Substitutions in a minibinder against bacterial aspartate kinase

The target is a bacterial aspartate kinase, or possibly one domain of it: MEEHMAGPVELIETKPHMSMVIAKSVPDKPAIAGELFSHLGKAGFNIEMISESSISRGLAEISFALNESQVNEAVAHLKSLDVLKTSDFVIEKGRGILTVYGKNLAREAGIAGKIFSFLAQEAINIDMISTSFTAISVLIKASYLTPAKNLLSREFGLDA

The starting design is an 86-residue minibinder: NRDDLHLWILPYDGKVYIRMPGDLTEDQLAFLLSLIVLFFEADFGWEPDEPVFTIDDLVDFLREKAGDVERREDNGLFNEIVLPVN

Folding the sequences together gives this model.
Amino acid sequence: MEEHMAGPVELIETKPHMSMVIAKSVPDKPAIAGELFSHLGKAGFNIEMISESSISRGLAEISFALNESQVNEAVAHLKSLDVLKTSDFVIEKGRGILTVYGKNLAREAGIAGKIFSFLAQEAINIDMISTSFTAISVLIKASYLTPAKNLLSREFGLDA
Amino acid sequence: NRDDLHLWILPYDGKVYIRMPGDLTEDQLAFLLSLIVLFFEADFGWEPDEPVFTIDDLVDFLREKAGDVERREDNGLFNEIVLPVN
């Protein structure tokens, strides 16, 4: 029984022009992240790589990425919400998302190790990692997107 | 309960924040645990002395390397681990 000749990595994509937002000192209420991202989604912001963590008594940090062209407006929208009046926001511009896709990606844990090792060998700092069984996404400086895609494409036998 | 989220690793301001769903199958958990270990091996040079098969194993490994590891649970919806990396 022959499989099709696709390896575990099927596609590598990049999204340049991303910013990371870290919302600090957010009230740690049930479903707060869902409420905030519903607000942003209804306002037309395309939010990616969402994460939330509790950092202290009653406070949380919420991190996400979105297109740099929308980041200032999105943060201004969040600042207008009463629940976030005492929250602080960190914006890290000049980022991009590199995503490695494969429907069989989870069958070879070594693929993730190769991705992380290649980025570490090139001293590329990873700002955020998000994964599913079929995709591994990393947020990195935008200047590294093309070099990282080229290196990983060669490692996995893909065209650039 | 956020749709389409499986594993998040956020290295920020001298800490690493790790969040994963609480309702994973054994295969899903094994996969996410291996990704987390590989991240720390690649980025911090940390290698576990024992195989990591459970979240408790992961916490033990991270405490050995970082010391001050917090594990936070959201009533079965999420598992979160926070550790210093200074």

Every structure and outcome here is predicted by computation, and none is measured.

Trial 1. We begin with L38M in the binder's first helix, where leucine rests against the target's helical G113. The substitution is predicted to be tolerated, with little change either way, and the starting design remains the current lead. Methionine extends the contact to target G110 and A112, while binder R72 loses touch with target I55. Either flexible nonpolar side chain seems adequate against these small residues.

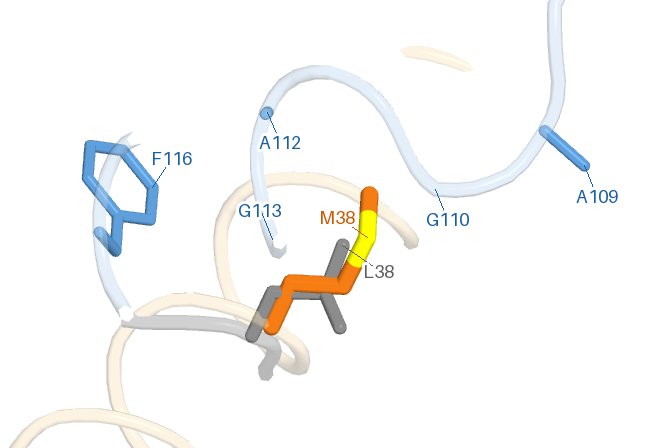
L38M is shown near target G110, A112 and G113, with the old side chain gray, the new one orange and the target's residues blue. Only one of the repeated predictions is pictured each time, with dashes for its possible hydrogen bonds; the text goes by what most predictions agree on, which may be fewer bonds.

Trial 2. One step along the helix, F39V replaces a phenylalanine that touches target F116 and I129. The variant underperforms in silico and cannot be placed reliably on the target. Valine is probably too short to bridge the target's helix and strand as the ring does, and its branched shape is less suited to a helix.

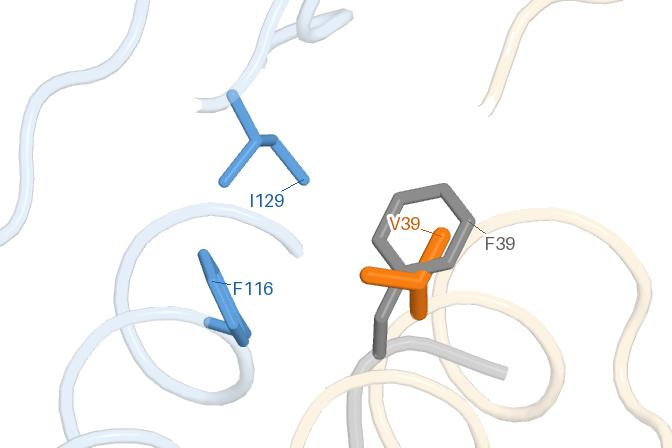
F39V is shown with target F116 and I129.

Trial 3. Here H6T is paired with A42H. The binder's loop residue H6 only grazes target T131, while A42, in the first helix, sits against target F116. Predicted affinity decreases, and no dependable arrangement of the complex emerges. Histidine may be too bulky for the space beside F116, but the two effects cannot be separated.

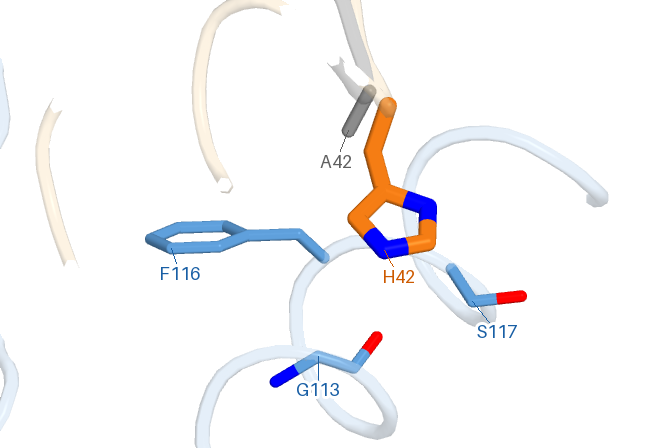
A42H appears beside target G113, F116 and S117.

Trial 4. L7H takes us to the binder's first strand, where leucine lies against target T131 and the two backbones share a hydrogen bond. This design comes out behind in the prediction, with its position on the target uncertain. Histidine could make the same backbone bond, so the likely cost lies in the side chain: a polar ring may support the strand pairing less well than leucine.

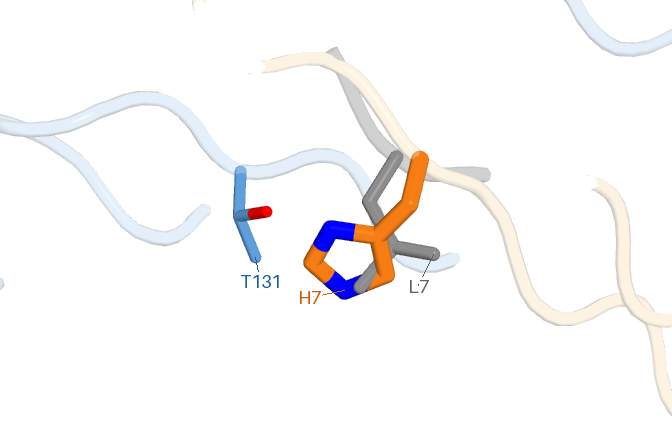
L7H is shown next to target T131.

Trial 5. Next come R19H and L35K together. R19, on the binder's second strand, lies against target E52, forming a salt bridge and a hydrogen bond to its backbone; L35, in the first helix, touches target A112 and T131. The pair is inferior by the score and yields no trustworthy contacts. Giving up the arginine's charge could be responsible, as could introducing lysine at a largely nonpolar contact.

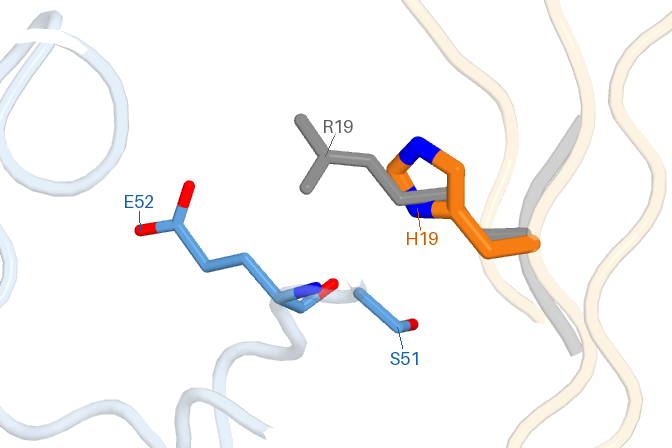
R19H is shown near target S51 and E52, with the variant laid onto the earlier design's pose.

Trial 6. L5R changes a binder loop residue with no consistent target contact, and L7E changes the strand residue paired with target T131. The combination is predicted to be damaging, and the binding geometry is unresolved. A charge at position 7 may disturb the packing around the paired strands, in keeping with trial 4, although L5R could contribute.

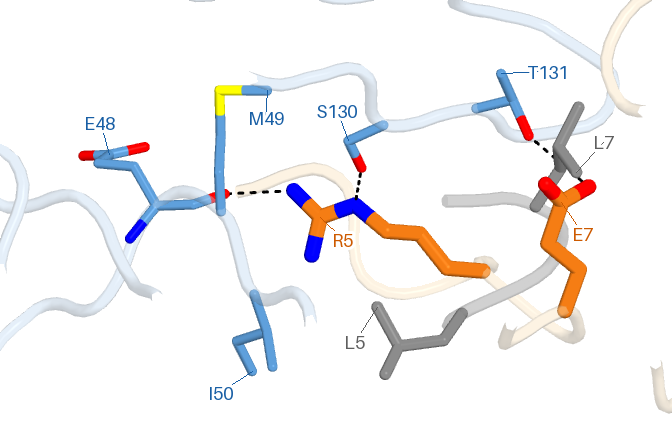
L7E and L5R appear with target E48, M49, I50, S130 and T131.

Trial 7. Back in the first helix, F31L replaces a ring that meets target A106 and F133. Predicted affinity falls, and the binder has no convincing placement. Since leucine is also hydrophobic, the result suggests that this site depends on phenylalanine's size or flat aromatic face.

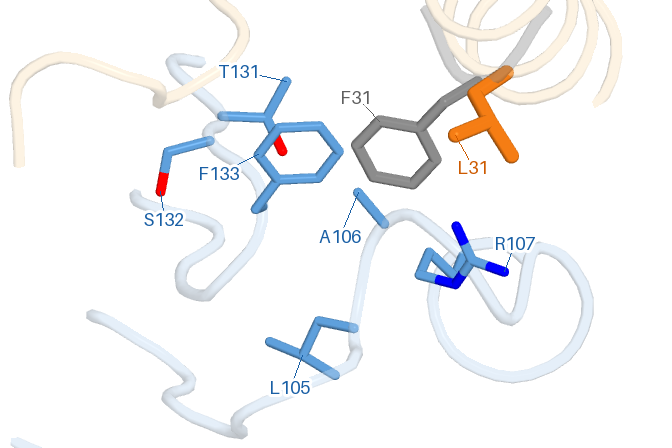
F31L is shown among target L105, A106, T131 and F133.

Trial 8. R19D and F31I alter both the binder's salt bridge to target E52 and its ring against target A106 and F133. The variant underperforms the current lead in silico, leaving no reliable interface to inspect. Aspartate may repel E52, and isoleucine, like leucine, lacks the ring. Either could account for the result.

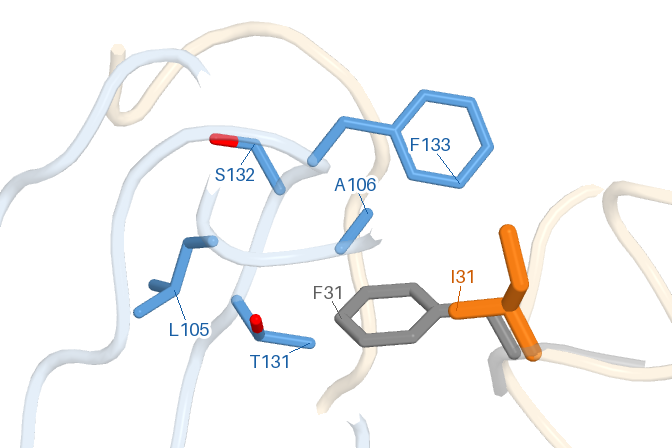
F31I is shown near target A106 and F133, with the variant superimposed on the earlier design's pose.

Trial 9. L7Y revisits the strand position beside target T131, together with V82I at a fourth-strand position that makes no lasting target contact. This design is inferior by the score, and how it would sit on the target is unclear. All three replacements of binder L7 are more polar than leucine and differently shaped, which may explain their shared outcome, though only histidine is tested alone.

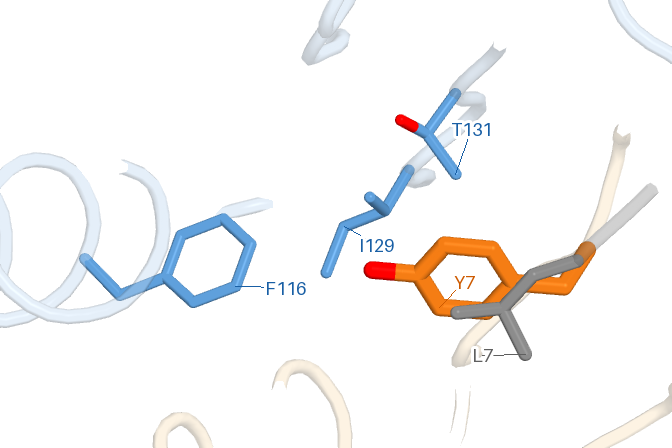
L7Y appears with target F116, I129 and T131.

Trial 10. Further along the first strand, Y12L replaces a tyrosine that leans on I22 in a target strand. The substitution is predicted to be damaging. The complex is too uncertain to show new contacts, but leucine plausibly covers this surface less well than a broad ring.

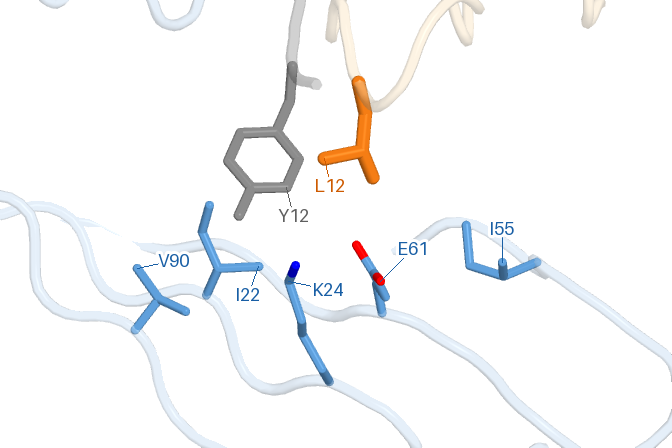
Y12L is shown with target I22, K24, I55, E61 and V90.

Trial 11. H6N changes only the loop histidine that brushes target T131. The variant comes out about level in the prediction, so the starting design is still the current lead. Binder N6 and D3 gain backbone hydrogen bonds with target T131 and F133, respectively, while binder F31 loses its contact with F133. These changes may offset one another; extra hydrogen bonds need not improve a design.

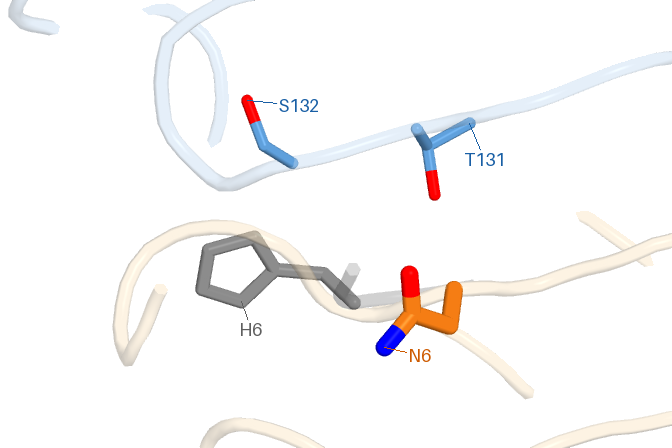
H6N is shown beside target T131 and S132.

Trial 12. In the first helix, D43Y replaces an aspartate that scarcely reaches target F116, A120 and I126. Predicted affinity increases greatly, and this variant becomes the current lead. Tyrosine settles against all three and target L119, and forms a hydrogen bond to the backbone of target I124. The likely explanation is that a ring fills a hydrophobic patch poorly suited to a short, charged side chain, while its hydroxyl finds a polar partner. Elsewhere, binder F31 trades target F133 for L105 and A109, binder L38 also reaches A109, and binder W8 loses its hydrogen bond to target I50.

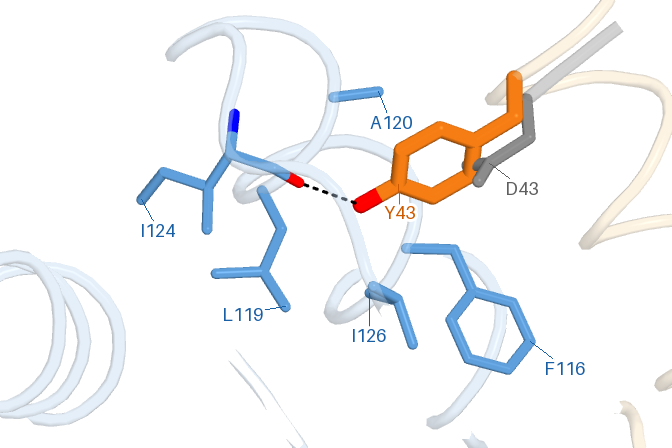
D43Y is shown among target F116, L119, A120, I124 and I126.

Trial 13. With Y43 retained, W8N replaces a first-strand tryptophan that now spreads over target M49, I50, S51, M128 and S130. The variant outperforms the current lead in silico and takes its place. Asparagine still touches S51 and forms hydrogen bonds to S130 and the backbone of I50, while binder Y12 gains contact with target K24. A compact amide appears to satisfy the polar groups here better than tryptophan, despite covering less surface.

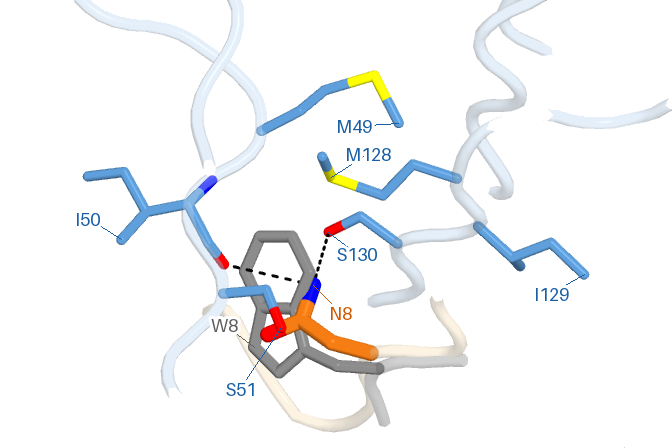
W8N appears with target M49, I50, S51, M128 and S130.

Trial 14. P11N and E70N are added to the design carrying N8 and Y43. The first-strand proline makes only glancing contact with target I126, D127 and M128, and the third-strand glutamate touches target I55. The pair is predicted to be advantageous, and both substitutions join the current lead. Binder N11 forms a hydrogen bond to the backbone of I126 and pairs its own backbone with D127, whereas N70 has no stable target contact. Binder L7 adds a hydrogen bond to target T131, and binder Y12 exchanges target K24 for contact with M20 and a hydrogen bond to E92. Proline lacks a backbone NH, so replacing it plausibly extends the strand pairing, but neither substitution is tested alone.

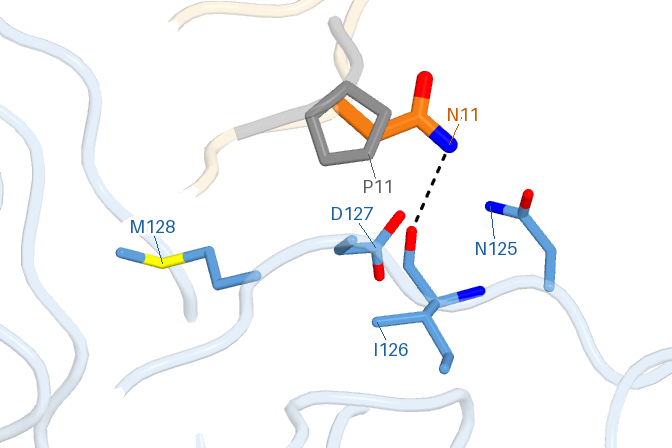
P11N is shown alongside target N125, I126, D127 and M128.

Trial 15. Now consider Y43R with E80R. Binder Y43 covers target F116, L119, A120 and I126 and bonds to the backbones of A120 and I124; E80, on the binder's fourth strand, touches target S53 and S54 and bonds to the latter's backbone. The variant comes out far behind in the prediction, and neither substitution is kept. R43 makes only a hydrogen bond to target N125, and R80 retains only the S53 contact. Binder N11 also loses its bond to target I126, and binder R19 its salt bridge to target E52. Uncovering the hydrophobic patch is a likely cause, consistent with trial 12, although E80R may share the cost.

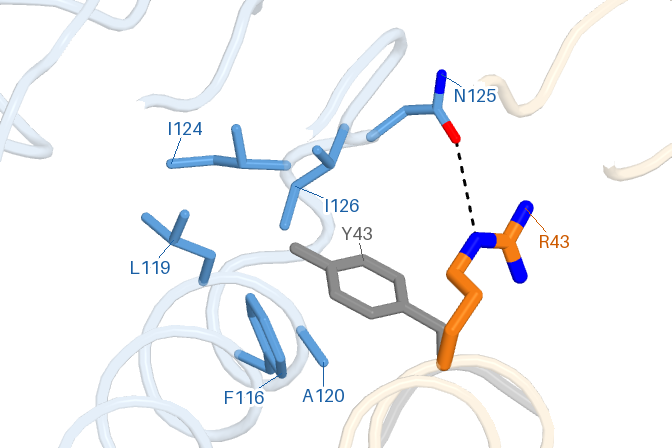
Y43R is shown with target F116, L119, A120, N125 and I126.

Trial 16. R2D and L32F are made on the current lead from trial 14. The loop arginine lightly brushes target S132, and the first-helix leucine just reaches target T131. This design is superior by the score and becomes the current lead. Both new residues contact target F133, and F32 also lies against T131. Nearby, binder H6 and F31 gain contact with T131, while binder L7 loses its side-chain contact and extra hydrogen bond there but keeps the backbone pairing. The larger ring may fill the space beside this target loop more fully, though its effect cannot be separated from the charge reversal at position 2.

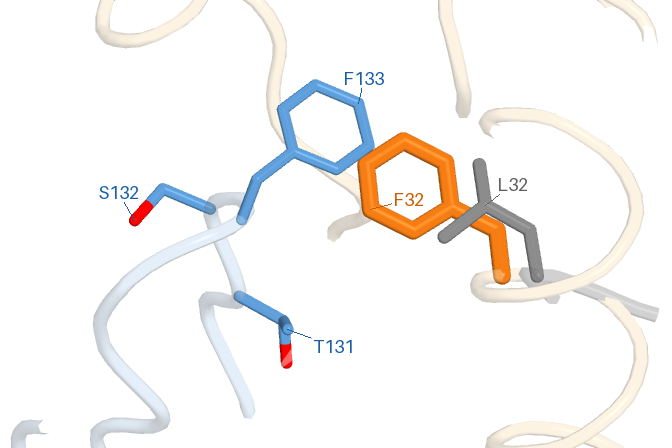
L32F appears beside target T131, S132 and F133.

The best design overall is that of trial 16, which carries R2D, W8N, P11N, L32F, D43Y and E70N. It comes out far ahead of the starting design in the prediction, and its interface is modelled with confidence.

Its sequence is: NDDDLHLNILNYDGKVYIRMPGDLTEDQLAFFLSLIVLFFEAYFGWEPDEPVFTIDDLVDFLREKAGDVNRREDNGLFNEIVLPVN

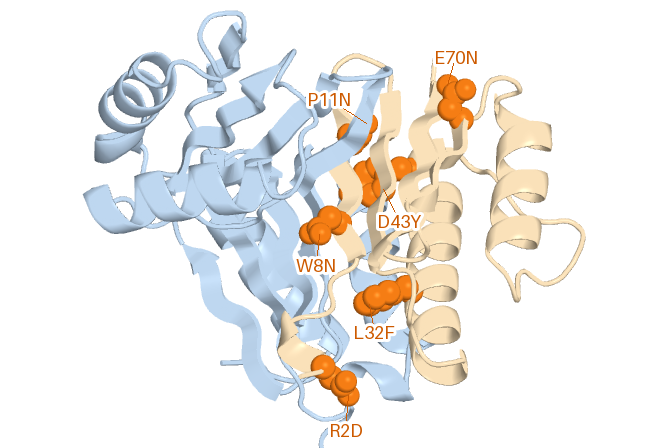
The whole final complex is shown with the target pale blue, the binder pale orange and the side chains that differ from the start as orange spheres.

So what does this target want from a binder? The predictions favor, first, a strand that pairs with the target's own, with binder positions 7, 9 and 11 bonding to the backbones of target T131, I129 and D127. Leucine is preferred at 7 over the more polar residues tried, and a small polar asparagine at 8 suits target S130. At 11, asparagine offers backbone bonding that proline restricts, though that evidence comes from a paired substitution.

Second, they favor a helix with an aromatic, hydrophobic face. Binder F31 and F32 meet the region around target T131 and F133, while binder F39 and Y43 gather around target F116. Y43, combining nonpolar contact with hydrogen bonds to the target's backbone, gives the largest predicted gain of any single substitution. Binder L35 and A42 complete this face, and position 38 accepts leucine or methionine. Beyond the helix, the favored design keeps binder Y12 against target I22, R19 beside target E52 and E80 bonded to target S54.

The predictions argue against shrinking the binder's rings at 12, 31 or 39 to aliphatic side chains, and against histidine at 7. With less certainty, because the substitutions come in pairs, they also disfavor positive charge at 35, 43 or 80, negative charge at 7, bulk at 42 and loss of the arginine at 19.